Engineer: The target is the small subunit of an archaeal exodeoxyribonuclease VII: MSDKIPTYTEAVHRLETIVATLERGGMGLDETLKLYEEGADLLRLCKTELSAAEGRLNELQLDEIEAELQAEEQ

The starting nanobody, numbered sequentially along the chain, is: EVQLQASGGGLVQAGGSLRLSCAASGSISGILSMAWYRQSPGKERELVAKSSPGSTDYADSVKGRFTISNDAAKNTVDLQMNSLKPEDTAVYYCNARLMGRWNSPEPAYDVWGQGTQVTVSS

Predicted starting complex, target first:
Amino acid sequence: MSDKIPTYTEAVHRLETIVATLERGGMGLDETLKLYEEGADLLRLCKTELSAAEGRLNELQLDEIEAELQAEEQ
Amino acid sequence: EVQLQASGGGLVQAGGSLRLSCAASGSISGILSMAWYRQSPGKERELVAKSSPGSTDYADSVKGRFTISNDAAKNTVDLQMNSLKPEDTAVYYCNARLMGRWNSPEPAYDVWGQGTQVTVSS
Repeated sequence: MSDKIPTYTEAVHRLETIVATLERGGMGLDETLKLYEEGADLLRLCKTELSAAEGRLNELQLDEIEAELQAEEQ
Repeated sequence: EVQLQASGGGLVQAGGSLRLSCAASGSISGILSMAWYRQSPGKERELVAKSSPGSTDYADSVKGRFTISNDAAKNTVDLQMNSLKPEDTAVYYCNARLMGRWNSPEPAYDVWGQGTQVTVSS
């Protein structure tokens, strides 16, 4: 079951909904603050996931793959 | 819906230890944080420990004695309670804060488990 913490993609999609909702407005202060707090939590989650992804990319030697692709263009 | 099941409460002598466990089940949009709260008779429910991505928070009264931990594979949050005092006697409640539904304007919401009694005798 996918009842764990949100994935990066899920967090971004939810953030997009939060931003759109805040832009429309029309809600009370309490609900606005709750959406802001949720957005802040999702941003922290995204930061954590990006840090982990950077570590994985370093392990996969992405720079080596990138250099190989650039050599092929010449 | 998400359901939370708390377990591990009981009677223990002062200085002893207990481990509480909270299991989450059901269909959810995502867990942002999990936490333990407690409530003693005549008092308001208070935060004991909270775990969220990159952050762990403890009530001052339990720092150094209690440890919250997550088991992502089992979707559980555990509370290890060491050096228990009679003042720790309370009903302990598990809480999960869930990401709002994907296309809903409604914000994140809380789900609560049933309480588990912890009693620390002198």

Analyst: All structures and effects on binding here are computed rather than measured, so they may be mistaken.

Engineer: What does E106->Y do in the binder's CDR3? The glutamate's backbone hydrogen-bonds to the target's R14.

Analyst: Predicted affinity stays about the same, so the starting design remains the current lead. Tyrosine keeps the bond to R14, which needs only the backbone. The acidic side chain appears replaceable.

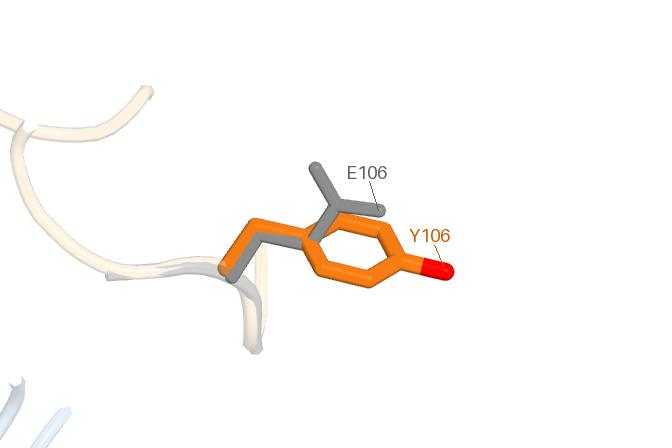
E106->Y, with no target residue near enough to draw; close-ups show the old side chain in gray, the new in orange and target residues in blue. Only one of the repeated predictions is pictured each time, with dashes for its possible hydrogen bonds; the description keeps to bonds found in a majority of the models.

Engineer: And W102->P in the same loop? The tryptophan rests against the target's H13, with a backbone hydrogen bond to T17.

Analyst: That is expected to help, and it becomes the current lead. Proline preserves both contacts, and the binder's N103 gains a hydrogen bond to H13. The large ring seems unnecessary, and replacing it may let the loop settle better against the helix.

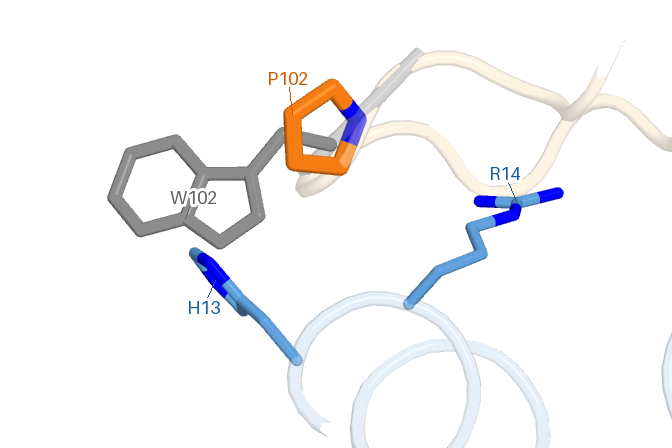
W102->P beside the target's H13 and R14.

Engineer: In CDR1, L32 lies against the target's P6 and L42. What about L32->F?

Analyst: It is expected to reduce affinity, so leucine stays. Phenylalanine still touches P6 but trades L42 for E38 and D41, while the binder's K50 gains a salt bridge to D41. Moving from a hydrophobic partner to acidic ones is probably a poor exchange for the ring.

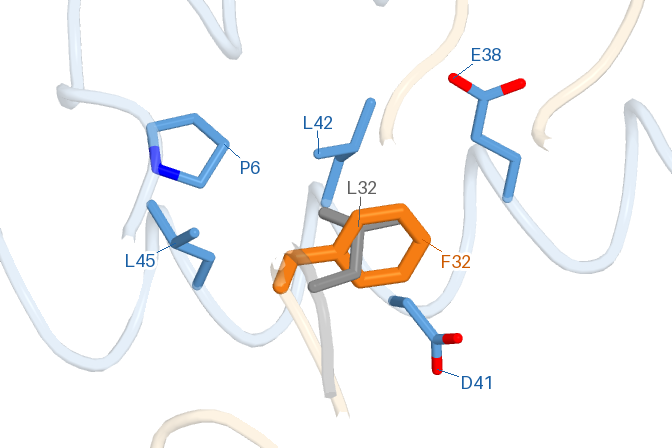
L32->F among the target's P6, E38, D41, L42 and L45.

Engineer: G100 in CDR3 makes a backbone hydrogen bond to the target's E38. How does G100->D fare?

Analyst: Little difference is expected, and the current lead stands. Aspartate finds no stable partner, and the binder's L32 and M99 lose the target's P6 and L42, respectively. A new backbone hydrogen bond from the binder's P102 to R14 may offset those losses.

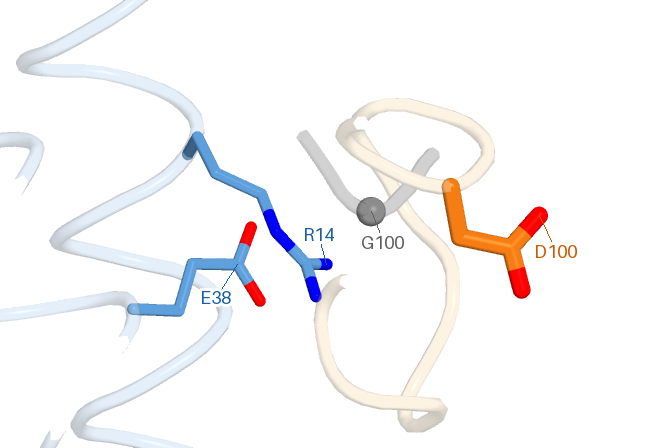
G100->D with the target's R14 and E38.

Engineer: What if N103->P replaces the asparagine that hydrogen-bonds to the target's H13?

Analyst: The change is expected to hurt and is dropped. Proline only grazes the target's T17. The binder's P105 gains contact with T21, but its R101 loses a backbone bond to R14. A second consecutive proline may distort the loop, besides removing a polar partner for H13.

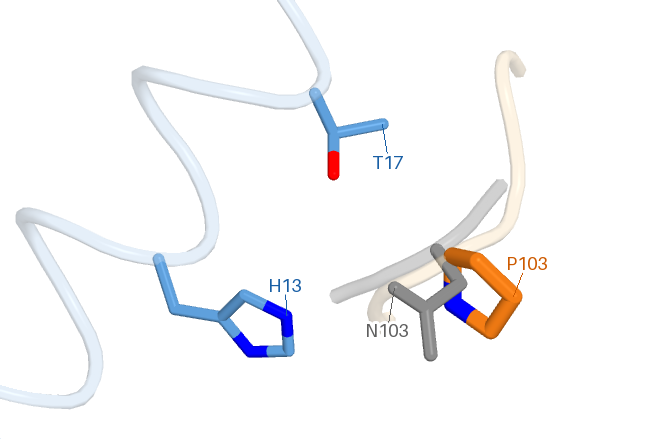
N103->P near the target's H13 and T17.

Engineer: Consider I31->R with P107->V. In CDR1, I31 touches the target's K4 and pairs with it backbone to backbone. In CDR3, P107 rests on the target's K34 and L35.

Analyst: Together they are expected to reduce affinity, so neither is kept. Arginine leaves K4 for a salt bridge with the target's D3, and the binder's I28 takes up backbone pairing with K4. Valine keeps proline's partners and adds the target's E31. A shifted CDR1 or a looser CDR3 could be responsible, but the effects can't be separated.

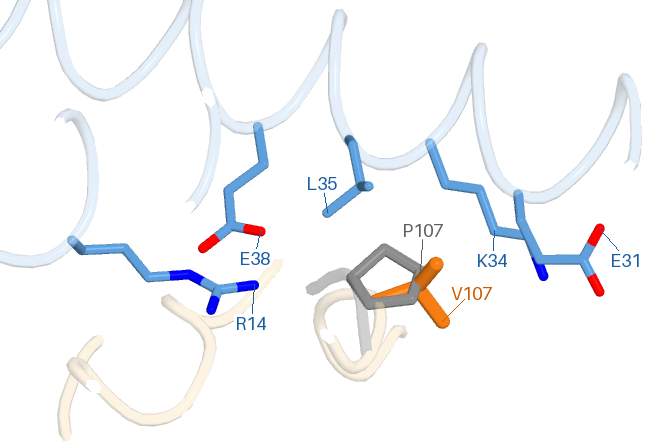
P107->V with the target's R14, E31, K34, L35 and E38.

Engineer: What about P53->N with M99->L? P53 in CDR2 contacts the target's L45, and M99 in CDR3 lies against P6, R14 and L42.

Analyst: This pair is expected to hurt badly and is discarded. The model cannot place the binder reliably, so there are no new contacts to interpret. A polar group beside L45 or a branched replacement for methionine could each fit poorly.

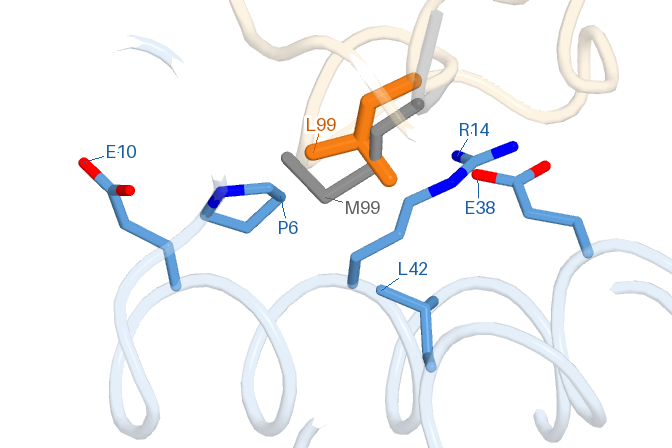
M99->L with the target's P6, E10, R14, E38 and L42.

Engineer: G30 in CDR1 shares a backbone hydrogen bond with the target's K4. What happens with G30->K?

Analyst: Lysine is expected to enhance affinity, making this the current lead. It lies along the target's K4 and P6, hydrogen-bonds to the backbone of D3 and forms a salt bridge with E10. That reach and complementary charge plausibly outweigh the loss of the old backbone pairing and of the binder's L32 contact with P6.

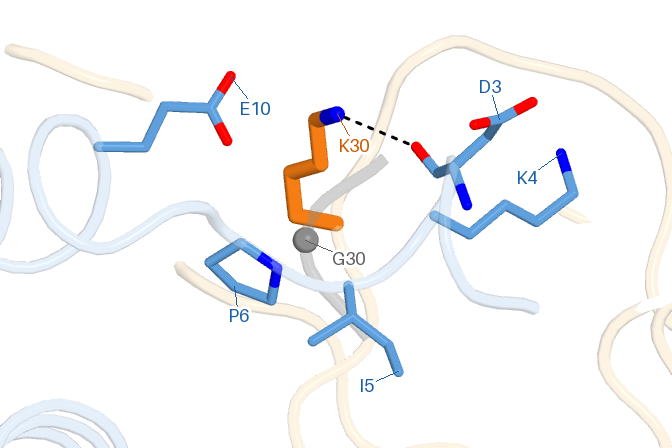
G30->K with the target's D3, K4, I5, P6 and E10.

Engineer: The binder's E106 bonds to the target's R14 through its backbone, and its charge sits near the like charge of the target's E31. How about E106->G?

Analyst: It is expected to hurt, so glutamate remains. The R14 bond survives, and the binder's P105 gains contact with T21, so the contacts don't explain the result. Since tyrosine is tolerated, glycine's flexibility may cost more than removing the repulsion gains.

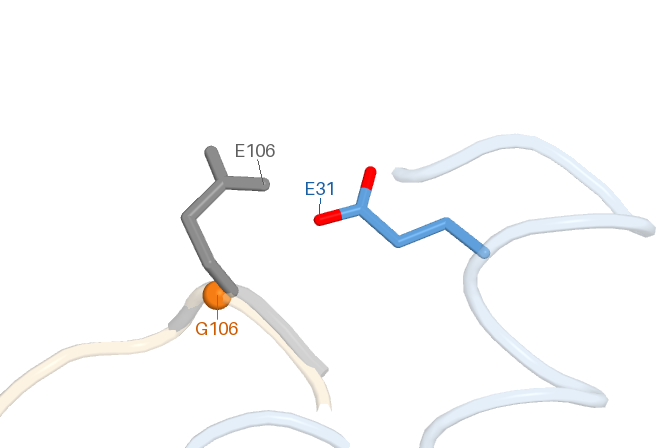
E106->G near the target's E31.

Engineer: Suppose K30->G accompanies P53->F. K30 engages the target's D3, K4, P6 and E10, while P53 touches L45.

Analyst: The combination is expected to enhance affinity and takes over as the current lead. Glycine resumes backbone pairing with K4, and phenylalanine spans the target's I5 and L45, though the binder's R97 loses its salt bridge to E37. This variant differs from the earlier W102->P lead only at position 53, so that advance belongs to phenylalanine, probably through covering more hydrophobic surface.

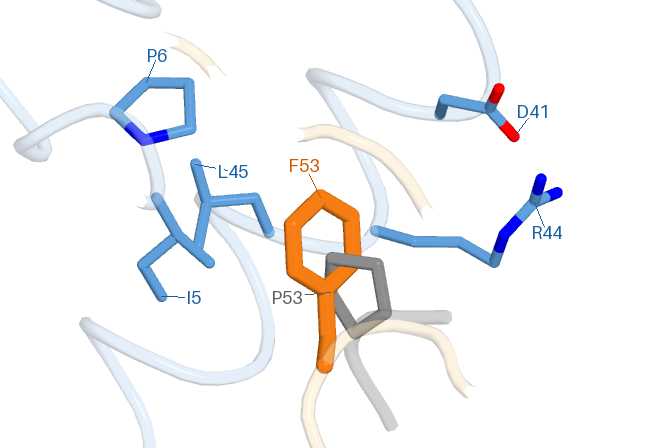
P53->F with the target's I5, P6, D41, R44 and L45.

Engineer: With F53 against the target's I5 and L45, what does F53->Y do?

Analyst: Adding the hydroxyl is expected to reduce affinity, and phenylalanine stays. Tyrosine keeps both partners, reaches the target's T48 and hydrogen-bonds to E49, while the binder's M34 loses the target's M1. The new bond may not repay the cost of taking these polar groups out of water.

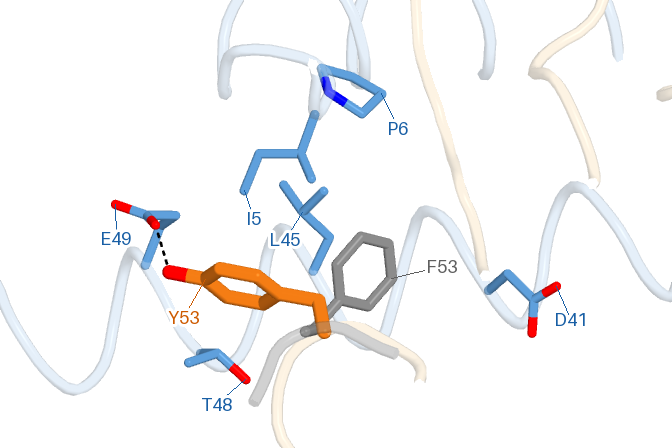
F53->Y with the target's I5, P6, D41, L45, T48 and E49.

Engineer: What about G100->H, at the glycine whose backbone bonds to the target's E38?

Analyst: Histidine is expected to hurt, so it isn't carried forward. It makes no lasting contact. The binder's M99 loses the target's L42, and its M34 and N75 lose M1, while its L32 meets E38 and its K50 and S52 engage D41. A bulky ring may displace the binder more than the tolerated aspartate does.

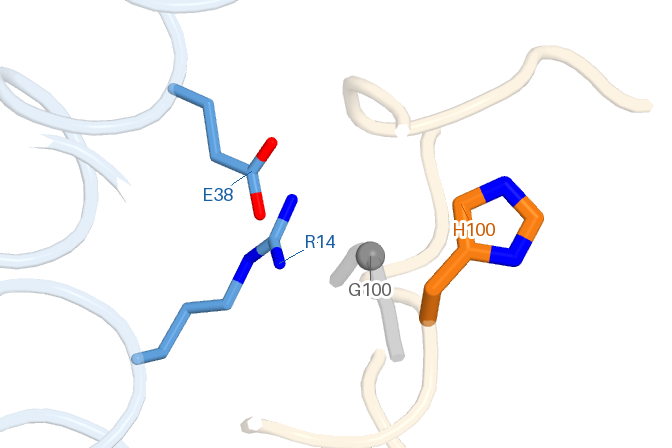
G100->H with the target's R14 and E38.

Engineer: Take R97->K with P102->L, both in CDR3. R97 now only brushes the target's K34, E37, E38 and D41. P102 contacts H13 and has a backbone bond to T17.

Analyst: These are expected to help, and both enter the current lead. Lysine forms a salt bridge with D41. Leucine keeps the H13 and T17 contacts while adding E10 and R14, perhaps fitting against their nonpolar stems. Either change, or both, could supply the gain.

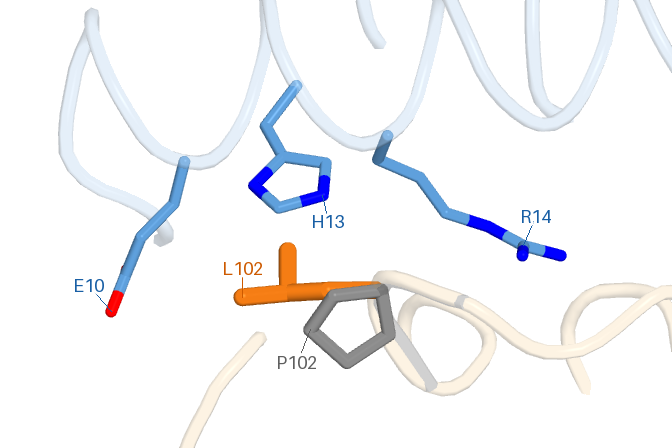
P102->L against the target's E10, H13 and R14.

Engineer: How does G100->Y with L102->S compare? G100 bonds to the target's E38, and L102 covers E10, H13 and R14, with a backbone bond to T17.

Analyst: Affinity is expected to fall sharply, so the current lead is unchanged. Both new residues merely skim R14. The binder also loses its K97 bridge to D41, its M99 contact with L42 and its R101 bond to R14. Crowding at 100 and lost packing at 102 may both unseat CDR3.

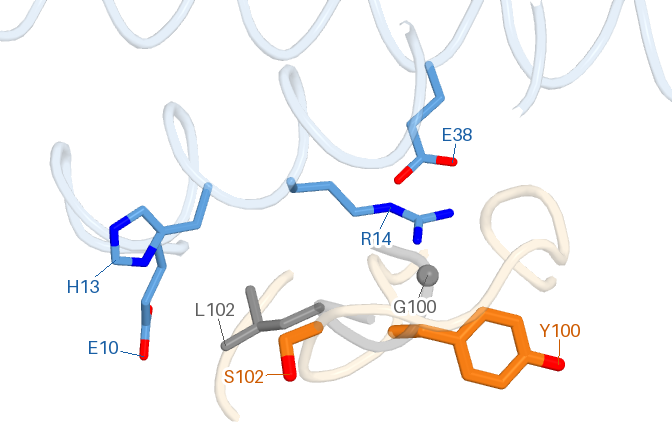
L102->S and G100->Y with the target's E10, H13, R14 and E38.

Engineer: And K97->Y with E106->K? K97 has the salt bridge to the target's D41, and E106 the backbone bond to R14.

Analyst: They are expected to hurt, and both are left behind. Tyrosine makes only glancing contacts around D41, lysine keeps the R14 bond, and the binder's G30 loses its pairing with K4. The missing salt bridge is a plausible cause, though a positive charge at 106 could contribute.

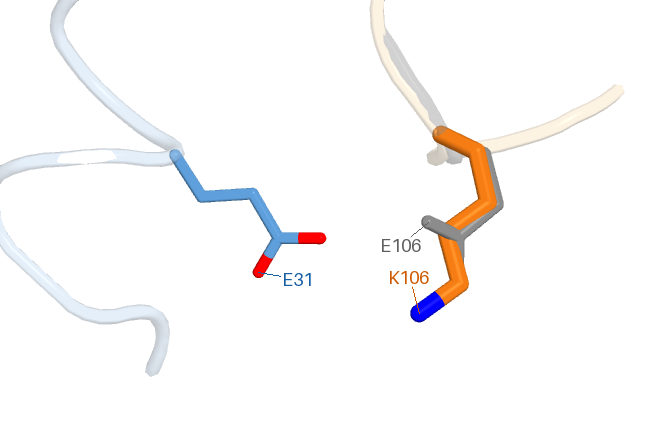
E106->K near the target's E31.

Engineer: What does M99->I do? The methionine sits against the target's P6, R14 and L42.

Analyst: It is expected to reduce affinity greatly, so methionine is retained. Isoleucine touches the same residues, but the binder's K97 loses its bridge to D41, which its K50 and S52 engage instead. Branching may force a shift that flexible methionine avoids. That would fit the leucine variant too, although it carries a second change.

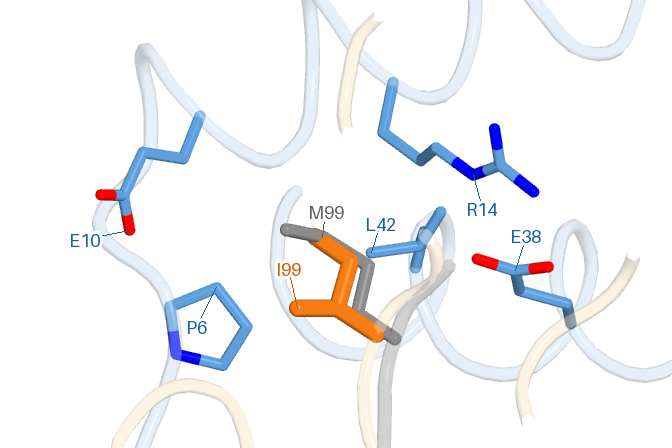
M99->I with the target's P6, E10, R14, E38 and L42.

Engineer: Which design is best overall?

Analyst: The current lead, which differs from the start by P53->F, R97->K and W102->L. It is expected to enhance affinity substantially, and its interface is modelled with confidence. Its sequence is: EVQLQASGGGLVQAGGSLRLSCAASGSISGILSMAWYRQSPGKERELVAKSSFGSTDYADSVKGRFTISNDAAKNTVDLQMNSLKPEDTAVYYCNAKLMGRLNSPEPAYDVWGQGTQVTVSS

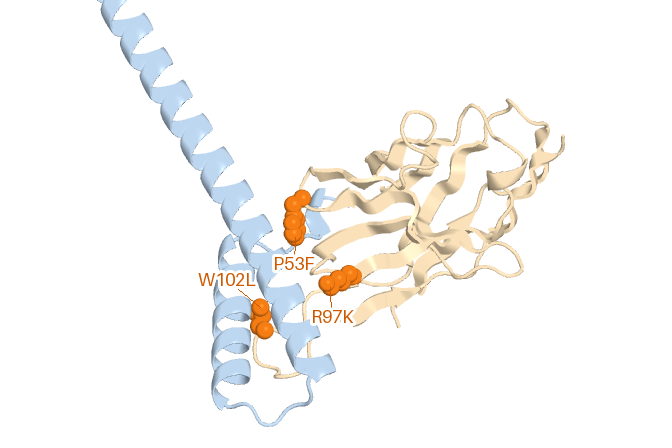
The final complex, with the target in pale blue, the binder in pale orange and side chains that differ from the start as orange spheres.

Engineer: So what does this target want from a binder?

Analyst: The predictions favor hydrophobic side chains of particular shapes. Phenylalanine at binder position 53 covers the target's I5 and L45, unbranched methionine at 99 fits against P6, R14 and L42, and leucine suits 32, beside P6. Leucine at 102 and lysine at 97 are favored as a pair, one lying along E10, H13 and R14 and the other bridging to D41.

Backbone bonds carry much of the rest, from CDR1 to the target's K4 and from CDR3 to R14, T17 and E38. The binder's N103 supplies a polar partner for H13, and its P107 rests on K34 and L35.

The predictions argue against rings at 32 or 100, tyrosine at 53, branching at 99, proline at 103 and glycine at 106. Several unfavorable variants also bring the binder's K50 onto the target's D41, so an added salt bridge deserves caution when it comes with a shift in the surrounding contacts.